The target is a tail fiber assembly protein from Rouxiella aceris, or possibly one domain of it.

Target sequence: MMRFSETTQAFYDDAYEKNALVNDIPQDISDVSDEQYRAFYTAINDARRVYAADGNFTLSAPRPDNFHTWDNSQKQWVLNDEGVVQQNAEEVASAINMKSLLLSSAQTVISEWQSELLLGVISDEDKTRLIAWLAYIRELKAVDTSRGASTTFPELPRP

The starting design is a helical minibinder of 69 residues: MSLRELVQKALEFLKEFQKKKPDKSKDVGKPKEKLREAIEEFASNARSDPFYAQLARQLLELLEVFLER

Co-folded model of the target and the binder:
Amino acid sequence: MMRFSETTQAFYDDAYEKNALVNDIPQDISDVSDEQYRAFYTAINDARRVYAADGNFTLSAPRPDNFHTWDNSQKQWVLNDEGVVQQNAEEVASAINMKSLLLSSAQTVISEWQSELLLGVISDEDKTRLIAWLAYIRELKAVDTSRGASTTFPELPRP
Amino acid sequence: MSLRELVQKALEFLKEFQKKKPDKSKDVGKPKEKLREAIEEFASNARSDPFYAQLARQLLELLEVFLER
């Protein structure tokens, strides 16, 4: 017999429950049919909450993102203050990673041109491109990633 | 996949592509298409967010810079 806990969003079988002195069993477990088990298992894998409404289990909409938290009194996903802080932190981290990628990529692009300049074989066209990419690198180094989602990156030089 | 993971995968792909495959005709089409598809999938999932849409656009532009070399 499979049982389900709304509090833990987990399933409990007879073997797990029989070992109650060792296992922590929620007080709100309820019997579920095989059909409910399959449906709830699928829903939970789709980031949905299984919750009780009017004596029946109901499925929420999918969790919009990892920053939303289930509000059991509103029966919906909400973006609370902690979620906003986490979202802002992720946006800052994303800006940092993007700046690092762009800088590393720009260094790779100019590497061959720098070698050609050193050896005296760079074309006038490629020297002009090198100058543009060096200016881009300078602008990129000045980007303030602490602005998170407000961060703007300079446009890549034209080829 | 998170943006951080996508960016790291894109960088690793472009660096390996630059090192191992200087010949434009050799095996370029499939790796290019897979990376482009991954970036476009990310852009689709984040299309309502101007910040992430900007990043996706610049990732695609960066991919073209490397594939033209």
């Amino acid at each position: 017999m499979m049982r389900f806990s709304e509090t833990t969003q987990a399933f409990y079988d007879d073997a797990y429950e029989k070992n109650a002195l060792v296992n922590d069993i929620p007080q709100d477990i309820s019997d579920v049919s095989d059909e409910q088990y399959r449906a709830f298992y699928t829903a939970i894998n789709d980031a949905r909450r299984v919750y009780a409404a009017d004596g029946n289990f109901t499925l929420s909409a999918p969790r919009p993102d990892n920053f939303h938290t289930w509000d059991n009194s509103q029966k919906q996903w909400v973006l609370n203050d902690e979620g906003v802080v986490q979202q802002n932190a992720e946006e800052v981290a994303s800006a940092i990673n993007m700046k690092s990628l762009l800088l590393s990529s720009a260094q790779t692009v100019i590497s061959e041109w720098q070698s050609e300049l050193l050896l005296g074989v760079i074309s006038d066209e490629d020297k002009t491109r090198l100058i543009a990419w060096l200016a881009y690198i300078r602008e990129l180094k000045a980007v303030d990633t602490s602005r998170g989602a407000s961060t703007t990156f300079p446009e890549l030089p034209r080829p | 996949m998170s943006l951080r993971e996508l960016v790291q995968k894109a960088l690793e792909f472009l660096k390996e592509f630059q090192k191992k495959k200087p010949d434009k005709s050799k095996d370029v089409g499939k790796p290019k298409e897979k990376l482009r598809e991954a970036i476009e999938e990310f852009a689709s999932n984040a299309r309502s967010d101007p910040f992430y849409a900007q990043l996706a656009r610049q990732l695609l532009e960066l991919l073209e810079v490397f594939l033209e070399r």

The site follows a target helix from about E90 to V109, with the nonpolar M98 and L101 in the middle. It also takes in target W133 and a neighboring loop beginning at G148. The binder meets this surface with helices 1 and 3.

All structures and binding outcomes here are a model's predictions, not measurements. Each trial makes substitutions in the template, the best binder so far, and is compared with it.

Trial 1. What happens when F51A+E61D shortens two side chains on helix 3?

Result: The change is computed to be strongly unfavorable. In the template, binder F51 lies between the target's helix (E91, S94, A95) and loop (G148, A149), while binder E61 sits near the like-charged target E155. Alanine gives up the ring and aspartate keeps the charge. Lost packing is a plausible cause, but the variant cannot be placed reliably.

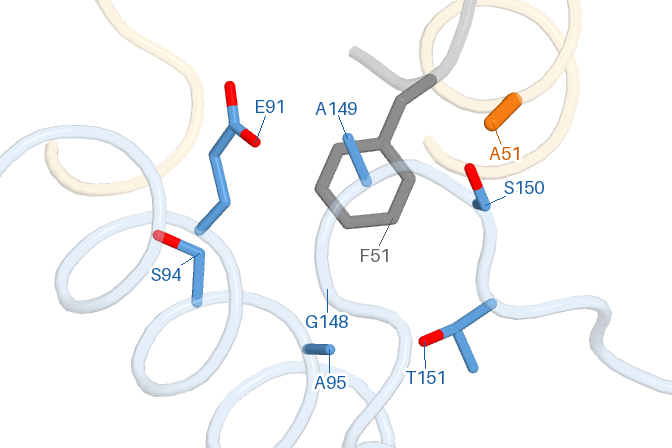
F51A near target E91, A95 and A149, with the old side chain gray, the new one orange and target residues blue. Dashes in these pictures mark polar contacts in a single prediction; the text counts only contacts that most of the models share.

Trial 2. How does F51A+L62M, also on helix 3, fare?

Result: It is computed to be strongly unfavorable, with no dependable binding position. Binder L62 normally rests against target L101, S105 and L156. Flexible methionine may fit there less well, though the F51A shared with trial 1 is the likelier suspect.

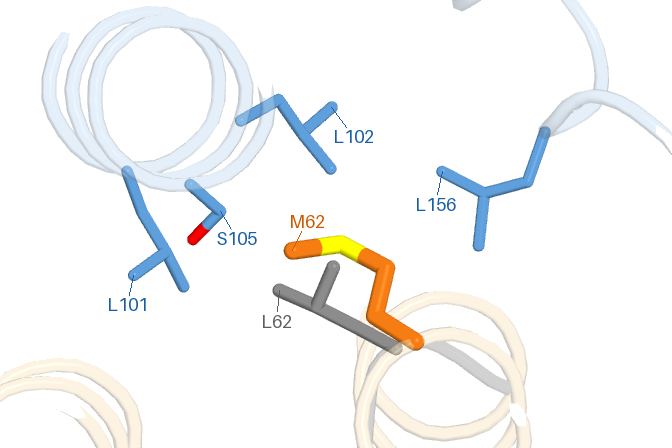
L62M, overlaid on the template's pose, with target L101, S105 and L156.

Trial 3. What about Q18I+F51L, which puts branched nonpolar side chains on helices 1 and 3?

Result: The computed effect is strongly unfavorable. Binder Q18 touches target T108 in the template, but the variant's placement is too uncertain to assign new contacts. Leucine is hydrophobic like phenylalanine, yet may lack the reach and flat face to replace it.

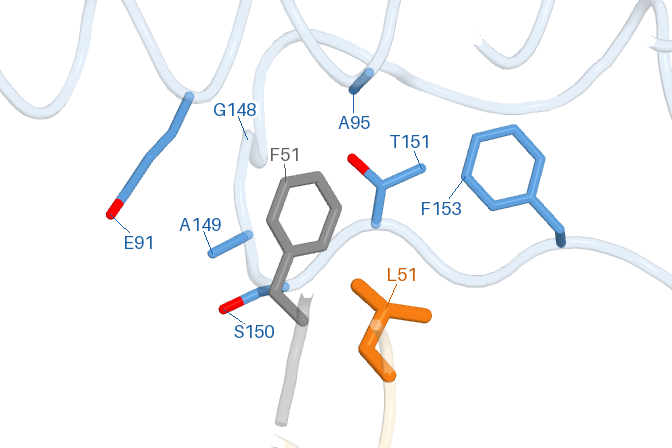
F51L beside target E91, A95, G148 and A149.

Trial 4. What comes of exchanging nonpolar residues along helix 3 with L59M+F66L?

Result: The pair is computed to be about neutral and is not kept. Binder M59 covers target M98 as leucine did. Binder L66 only grazes target S105 and V109, where the ring lay against these and T108. Helix 1 both gains and loses contacts, so the effects may offset one another.

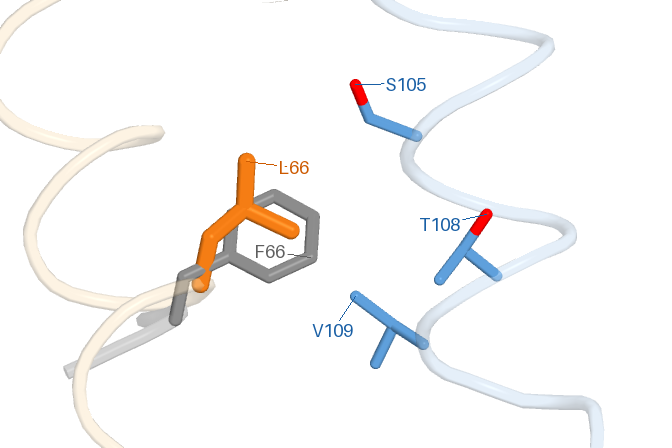
F66L opposite target S105, T108 and V109.

Trial 5. How does the start of helix 3 respond to F51I+Q54M?

Result: This is computed to be strongly unfavorable, and the binder's position becomes uncertain. Isoleucine branches close to the backbone and probably cannot fill the ring's space. Binder Q54 only brushes target T151, T152 and F153 in the template, although its replacement could also contribute.

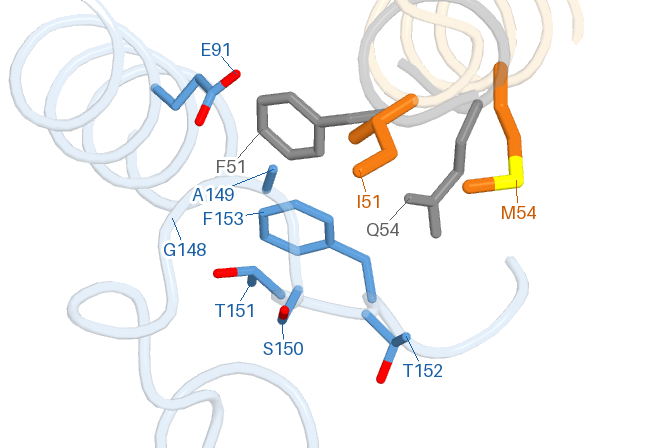
F51I+Q54M, superimposed on the template's pose, with target E91 and loop residues G148 to F153.

Trial 6. What if adjacent residues of helix 3 change, as in F51L+Y52P?

Result: A strongly unfavorable effect is computed, without a trustworthy pose. Both original rings lean on target E91. Proline also lacks the backbone NH used in helical hydrogen bonds, so local distortion may add to the loss of aromatic surface.

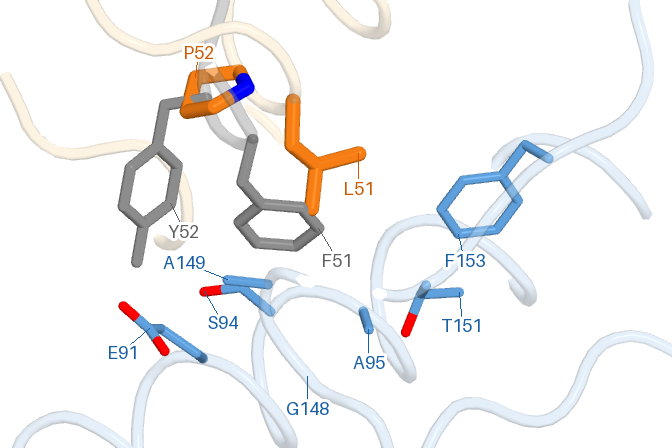
F51L+Y52P near target E91, S94 and A95.

Trial 7. What does F51Y+F66L do at opposite ends of helix 3?

Result: It is computed to be unfavorable. Binder Y51 hydrogen-bonds to the backbone of target G148 and touches A149 and T151, but gives up the target helix. Binder L66 retains target S105 and T108. Since F66L was part of a neutral pair in trial 4, the tyrosine seems the likelier cost.

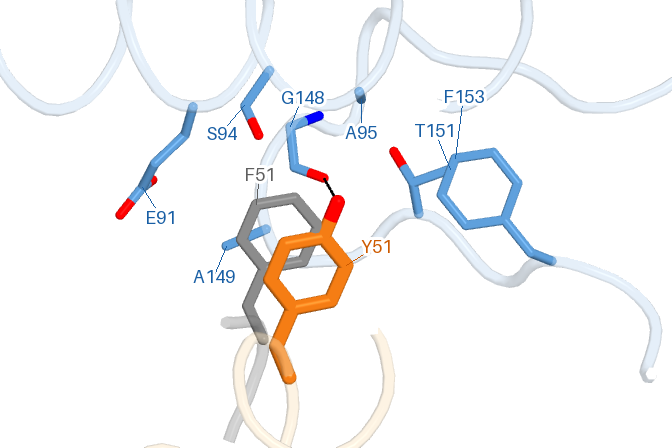
F51Y among target E91, A95, G148 and T151.

Trial 8. Suppose helix 1 gains a ring and helix 3 gives one up: how does L11F+F51M compare?

Result: The exchange is computed to be strongly unfavorable, and no reliable arrangement emerges. Phenylalanine might crowd the spot where binder L11 meets target L101, while methionine may be too flexible to stand in for binder F51.

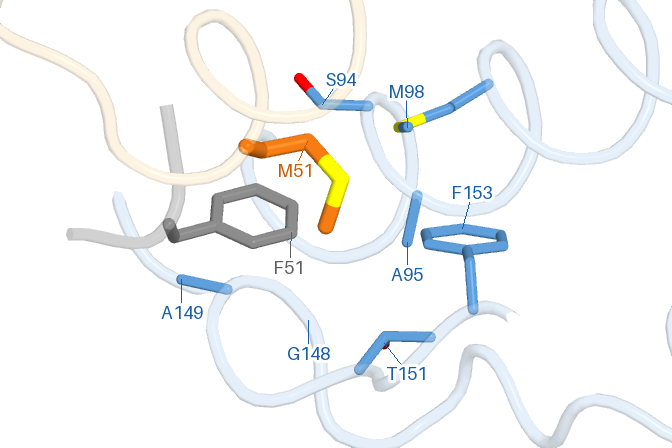
F51M with target S94, A95, M98 and A149.

Trial 9. What follows from V7K+Q58W, on helices 1 and 3?

Result: This pair is computed to be strongly unfavorable. In the template, binder V7 sits against target N97 and L101, and binder Q58 lightly meets target M98, L102 and the loop. A partly buried charge or an oversized ring could be responsible, but the pose is too doubtful to tell.

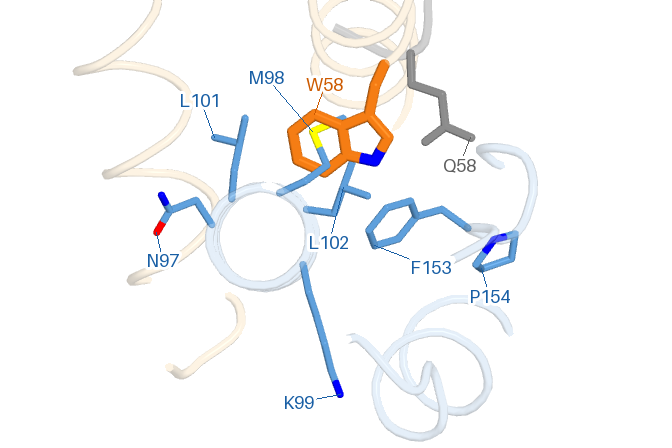
Q58W, laid over the template's pose, near target M98, L102 and F153.

Trial 10. How does F51Y+Q54L, early in helix 3, turn out?

Result: Its computed effect is strongly unfavorable, leaving the placement unresolved. Tyrosine adds a hydroxyl beside the target loop, while leucine removes an amide facing it. The loss exceeds that of trial 7, hinting that binder Q54 matters despite its light contact.

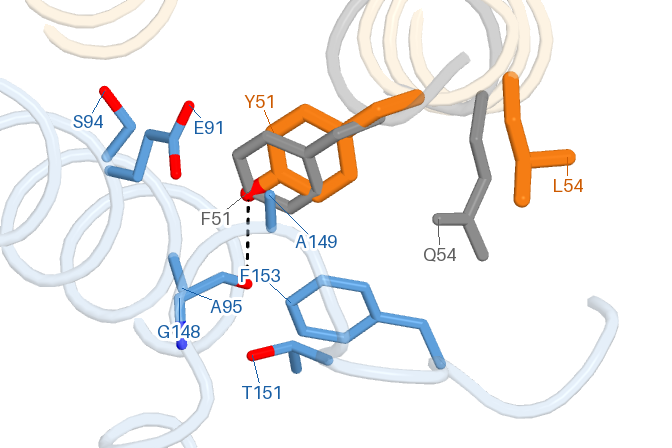
F51Y+Q54L beside target G148, A149, T151 and F153.

Trial 11. What is the effect of L11I+D49R, in helix 1 and the loop before helix 3?

Result: It is computed to be favorable, and this variant becomes the template. Binder I11 keeps the contact with target L101. Binder R49 has no stable partner, but the negative charge beside target E91 is gone, and binder Y52 now hydrogen-bonds to that glutamate. Relief of repulsion is a reasonable explanation, though neither substitution is tested alone.

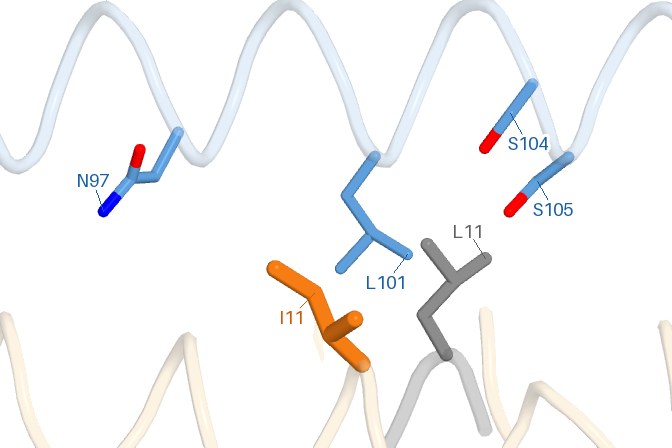
L11I facing target N97, L101 and S104.

Trial 12. What does V7N+E33R, on helices 1 and 2, do to this template?

Result: The change is computed to be unfavorable. Binder V7 rests on target N97, whereas asparagine only skims S94, N97 and M98. Binder position 33 has no lasting target contact either way. Looser packing and the loss of binder Y52's hydrogen bond may account for the decline.

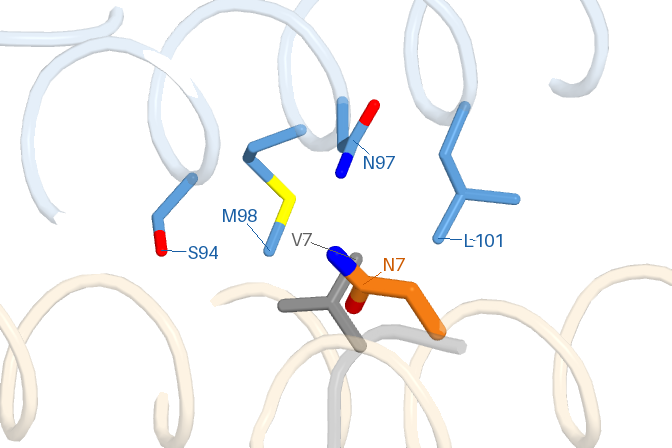
V7N near target S94, N97 and M98.

Trial 13. Where does F51L+Q58H, within helix 3, lead?

Result: The computed outcome is unfavorable. Binder L51 keeps target E91 and A149 but loses A95 and G148. At binder position 58, a hydrogen bond to the backbone of target P154 gives way to packing against F153 and L156. The leucine's smaller footprint fits the earlier losses at position 51.

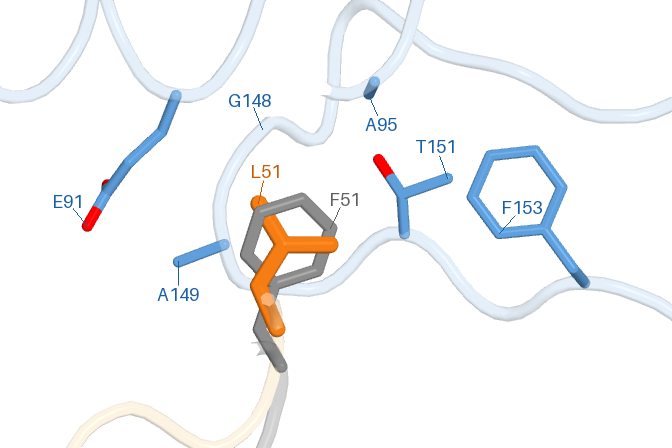
F51L with target E91, A95, G148 and A149.

Trial 14. What happens when L3H+L55R brings polar side chains to helices 1 and 3?

Result: The pair is computed to be strongly unfavorable. Binder H3 replaces packing against target S94 with a hydrogen bond. Binder R55 still touches target M98 and F153 and adds bonds to the backbone of G148, A149 and T151. However, binder F51 loses target A95 and G148. Disturbing that ring and burying a charge may cost more than the new bonds return.

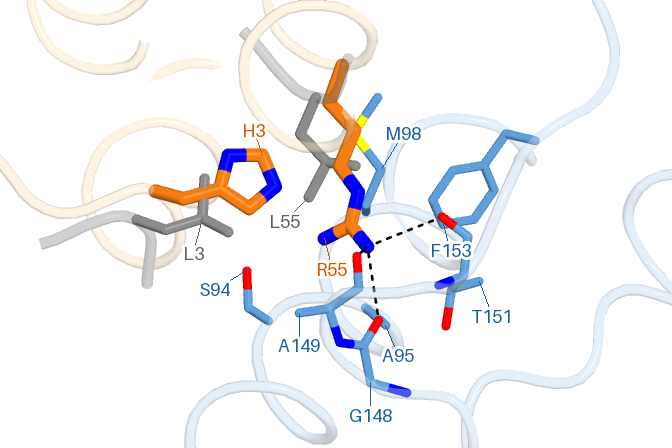
L3H+L55R with target S94, M98, G148 and F153.

Trial 15. How does the interface take V7A+Q54I, on helices 1 and 3?

Result: The effect is computed to be strongly unfavorable. Binder V7 had touched target N97, and binder Q54, in this template, had hydrogen-bonded to the backbone of target F153. Neither replacement holds a contact. The binder shifts and its L62 leaves target L101, suggesting that one or both original residues help set its position.

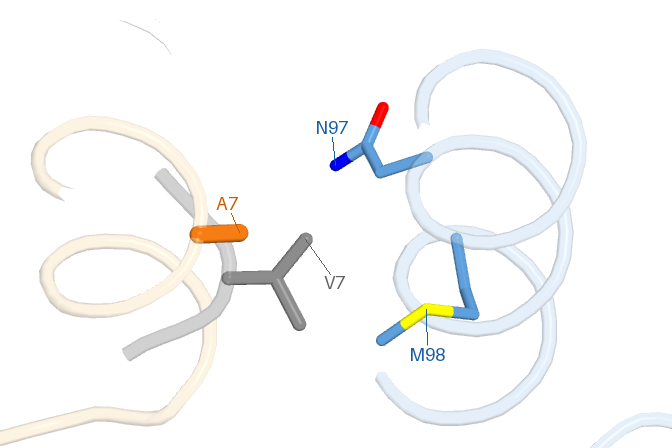
V7A opposite target N97 and M98.

Trial 16. What about R4N+L59F, early in helix 1 and midway along helix 3?

Result: This is computed to be strongly unfavorable. Binder R4's salt bridge to target E90 is traded for a hydrogen bond from N4 to target N97. Binder F59 keeps target M98 and also reaches L101. The missing charge pair is a plausible cause, though the added bulk cannot be excluded.

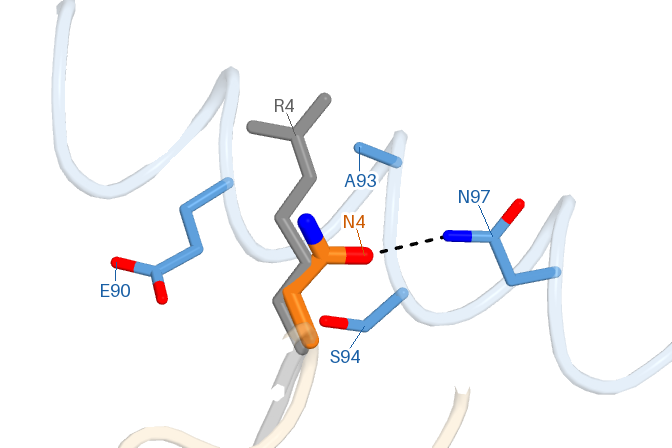
R4N near target E90, S94 and N97.

Trial 17. What does Q18I+Q58H, on helices 1 and 3, produce?

Result: The combination is computed to be favorable and becomes the template. Binder I18 stays against target T108, without glutamine's hydrogen bond to S104. Binder H58 exchanges the bond to target P154 for packing against M98, F153 and L156, while binder I11 and K15 gain target M98 and L101, respectively. Better coverage of nonpolar surface probably helps. Each substitution earlier lost alongside F51L, which suggests that this partner was the burden.

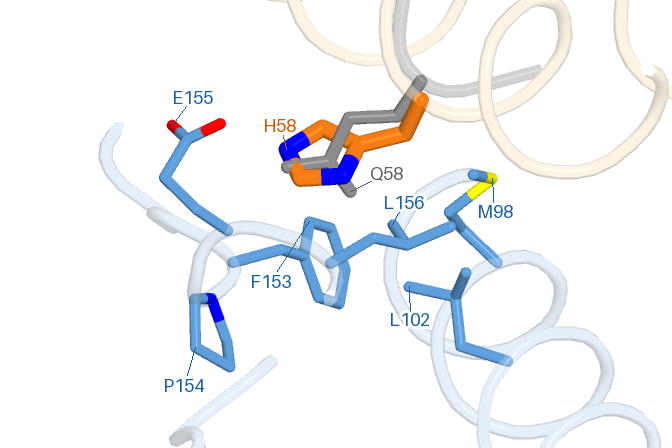
Q58H among target M98, F153, P154 and L156.

Trial 18. What if E61A+R69L removes charged side chains from helix 3 and the binder's tail?

Result: The change is computed to be roughly neutral, so the template stands. Binder A61 touches target L156 and no longer puts a like charge near E155. Binder L69 settles against target V109, which arginine only grazed. These contacts do not explain why no gain appears.

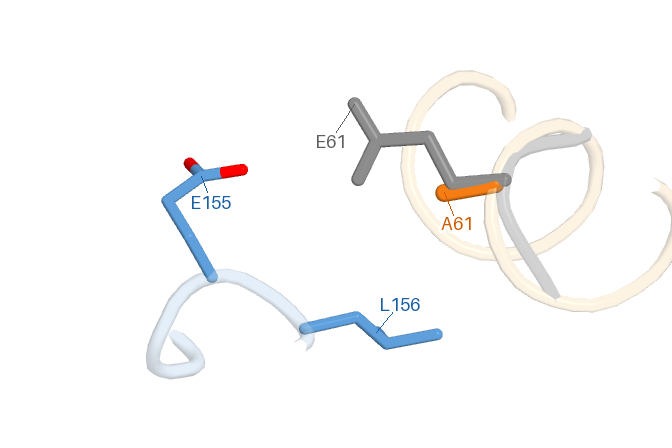
E61A beside target E155 and L156.

Trial 19. How does L59W+E61I, in the middle of helix 3, compare?

Result: It is computed to be unfavorable and is set aside. Binder W59 still meets target M98. Binder I61 replaces the repulsion from target E155 with packing against L156 and R158, and binder E64 gains a salt bridge to that arginine. Binder Y52 loses target E91, perhaps because tryptophan nudges the helix, but the contacts offer no clear cause.

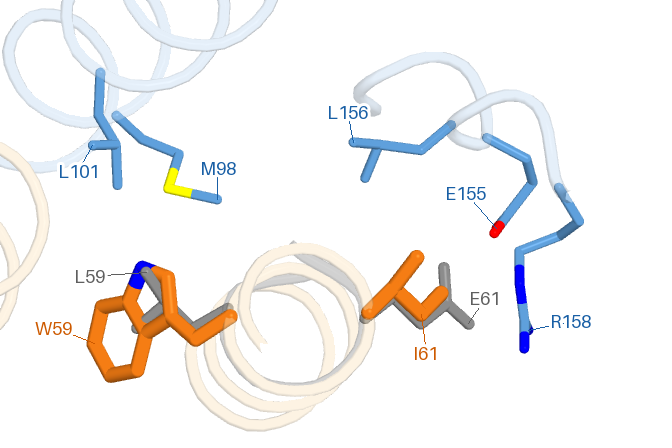
L59W+E61I with target M98, E155, L156 and R158.

The best design is that of trial 17, which carries L11I+D49R and Q18I+Q58H and is computed to be far more favorable than the start.

Final sequence: MSLRELVQKAIEFLKEFIKKKPDKSKDVGKPKEKLREAIEEFASNARSRPFYAQLARHLLELLEVFLER

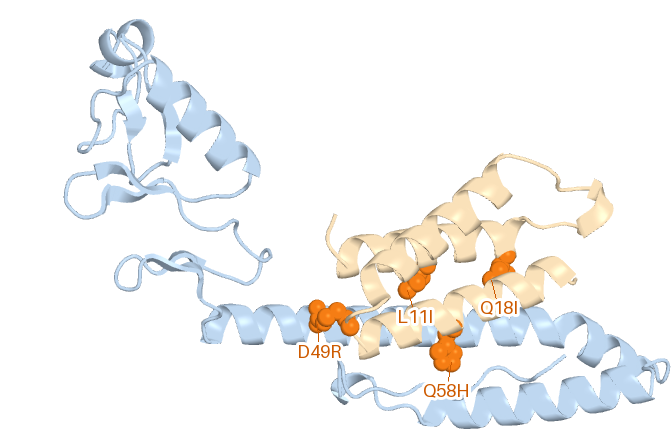
The final complex, with the target pale blue, the binder pale orange and side chains that differ from the start as orange spheres.

For this target, the predictions favor a nonpolar core of moderately sized side chains. Binder I11, L14, L55, L59 and L62, joined by the ring of H58, cover target M98, L101, F153 and L156. Farther along, binder I18, V65 and F66 meet target T108, W133 and V109, and leucine appears tolerable at position 66. At binder position 51, the predictions favor phenylalanine spanning the target's helix and loop: every variant replacing it fares worse, though always with a second substitution.

Around that core, they favor complementary polar groups. In the final model, binder R4, R49 and R57 form salt bridges with target E90, E91 and E155, respectively. Binder Q8 hydrogen-bonds to target N97, and binder Q54 to the target loop's backbone.

The paired substitutions suggest avoiding an acid at binder position 49, a charge at 55, a nonpolar residue at 54, a smaller or polar residue at 7, tryptophan at 58 and aromatic bulk at 59. Extra hydrogen bonds are not favored when they come at the expense of the packing around binder F51.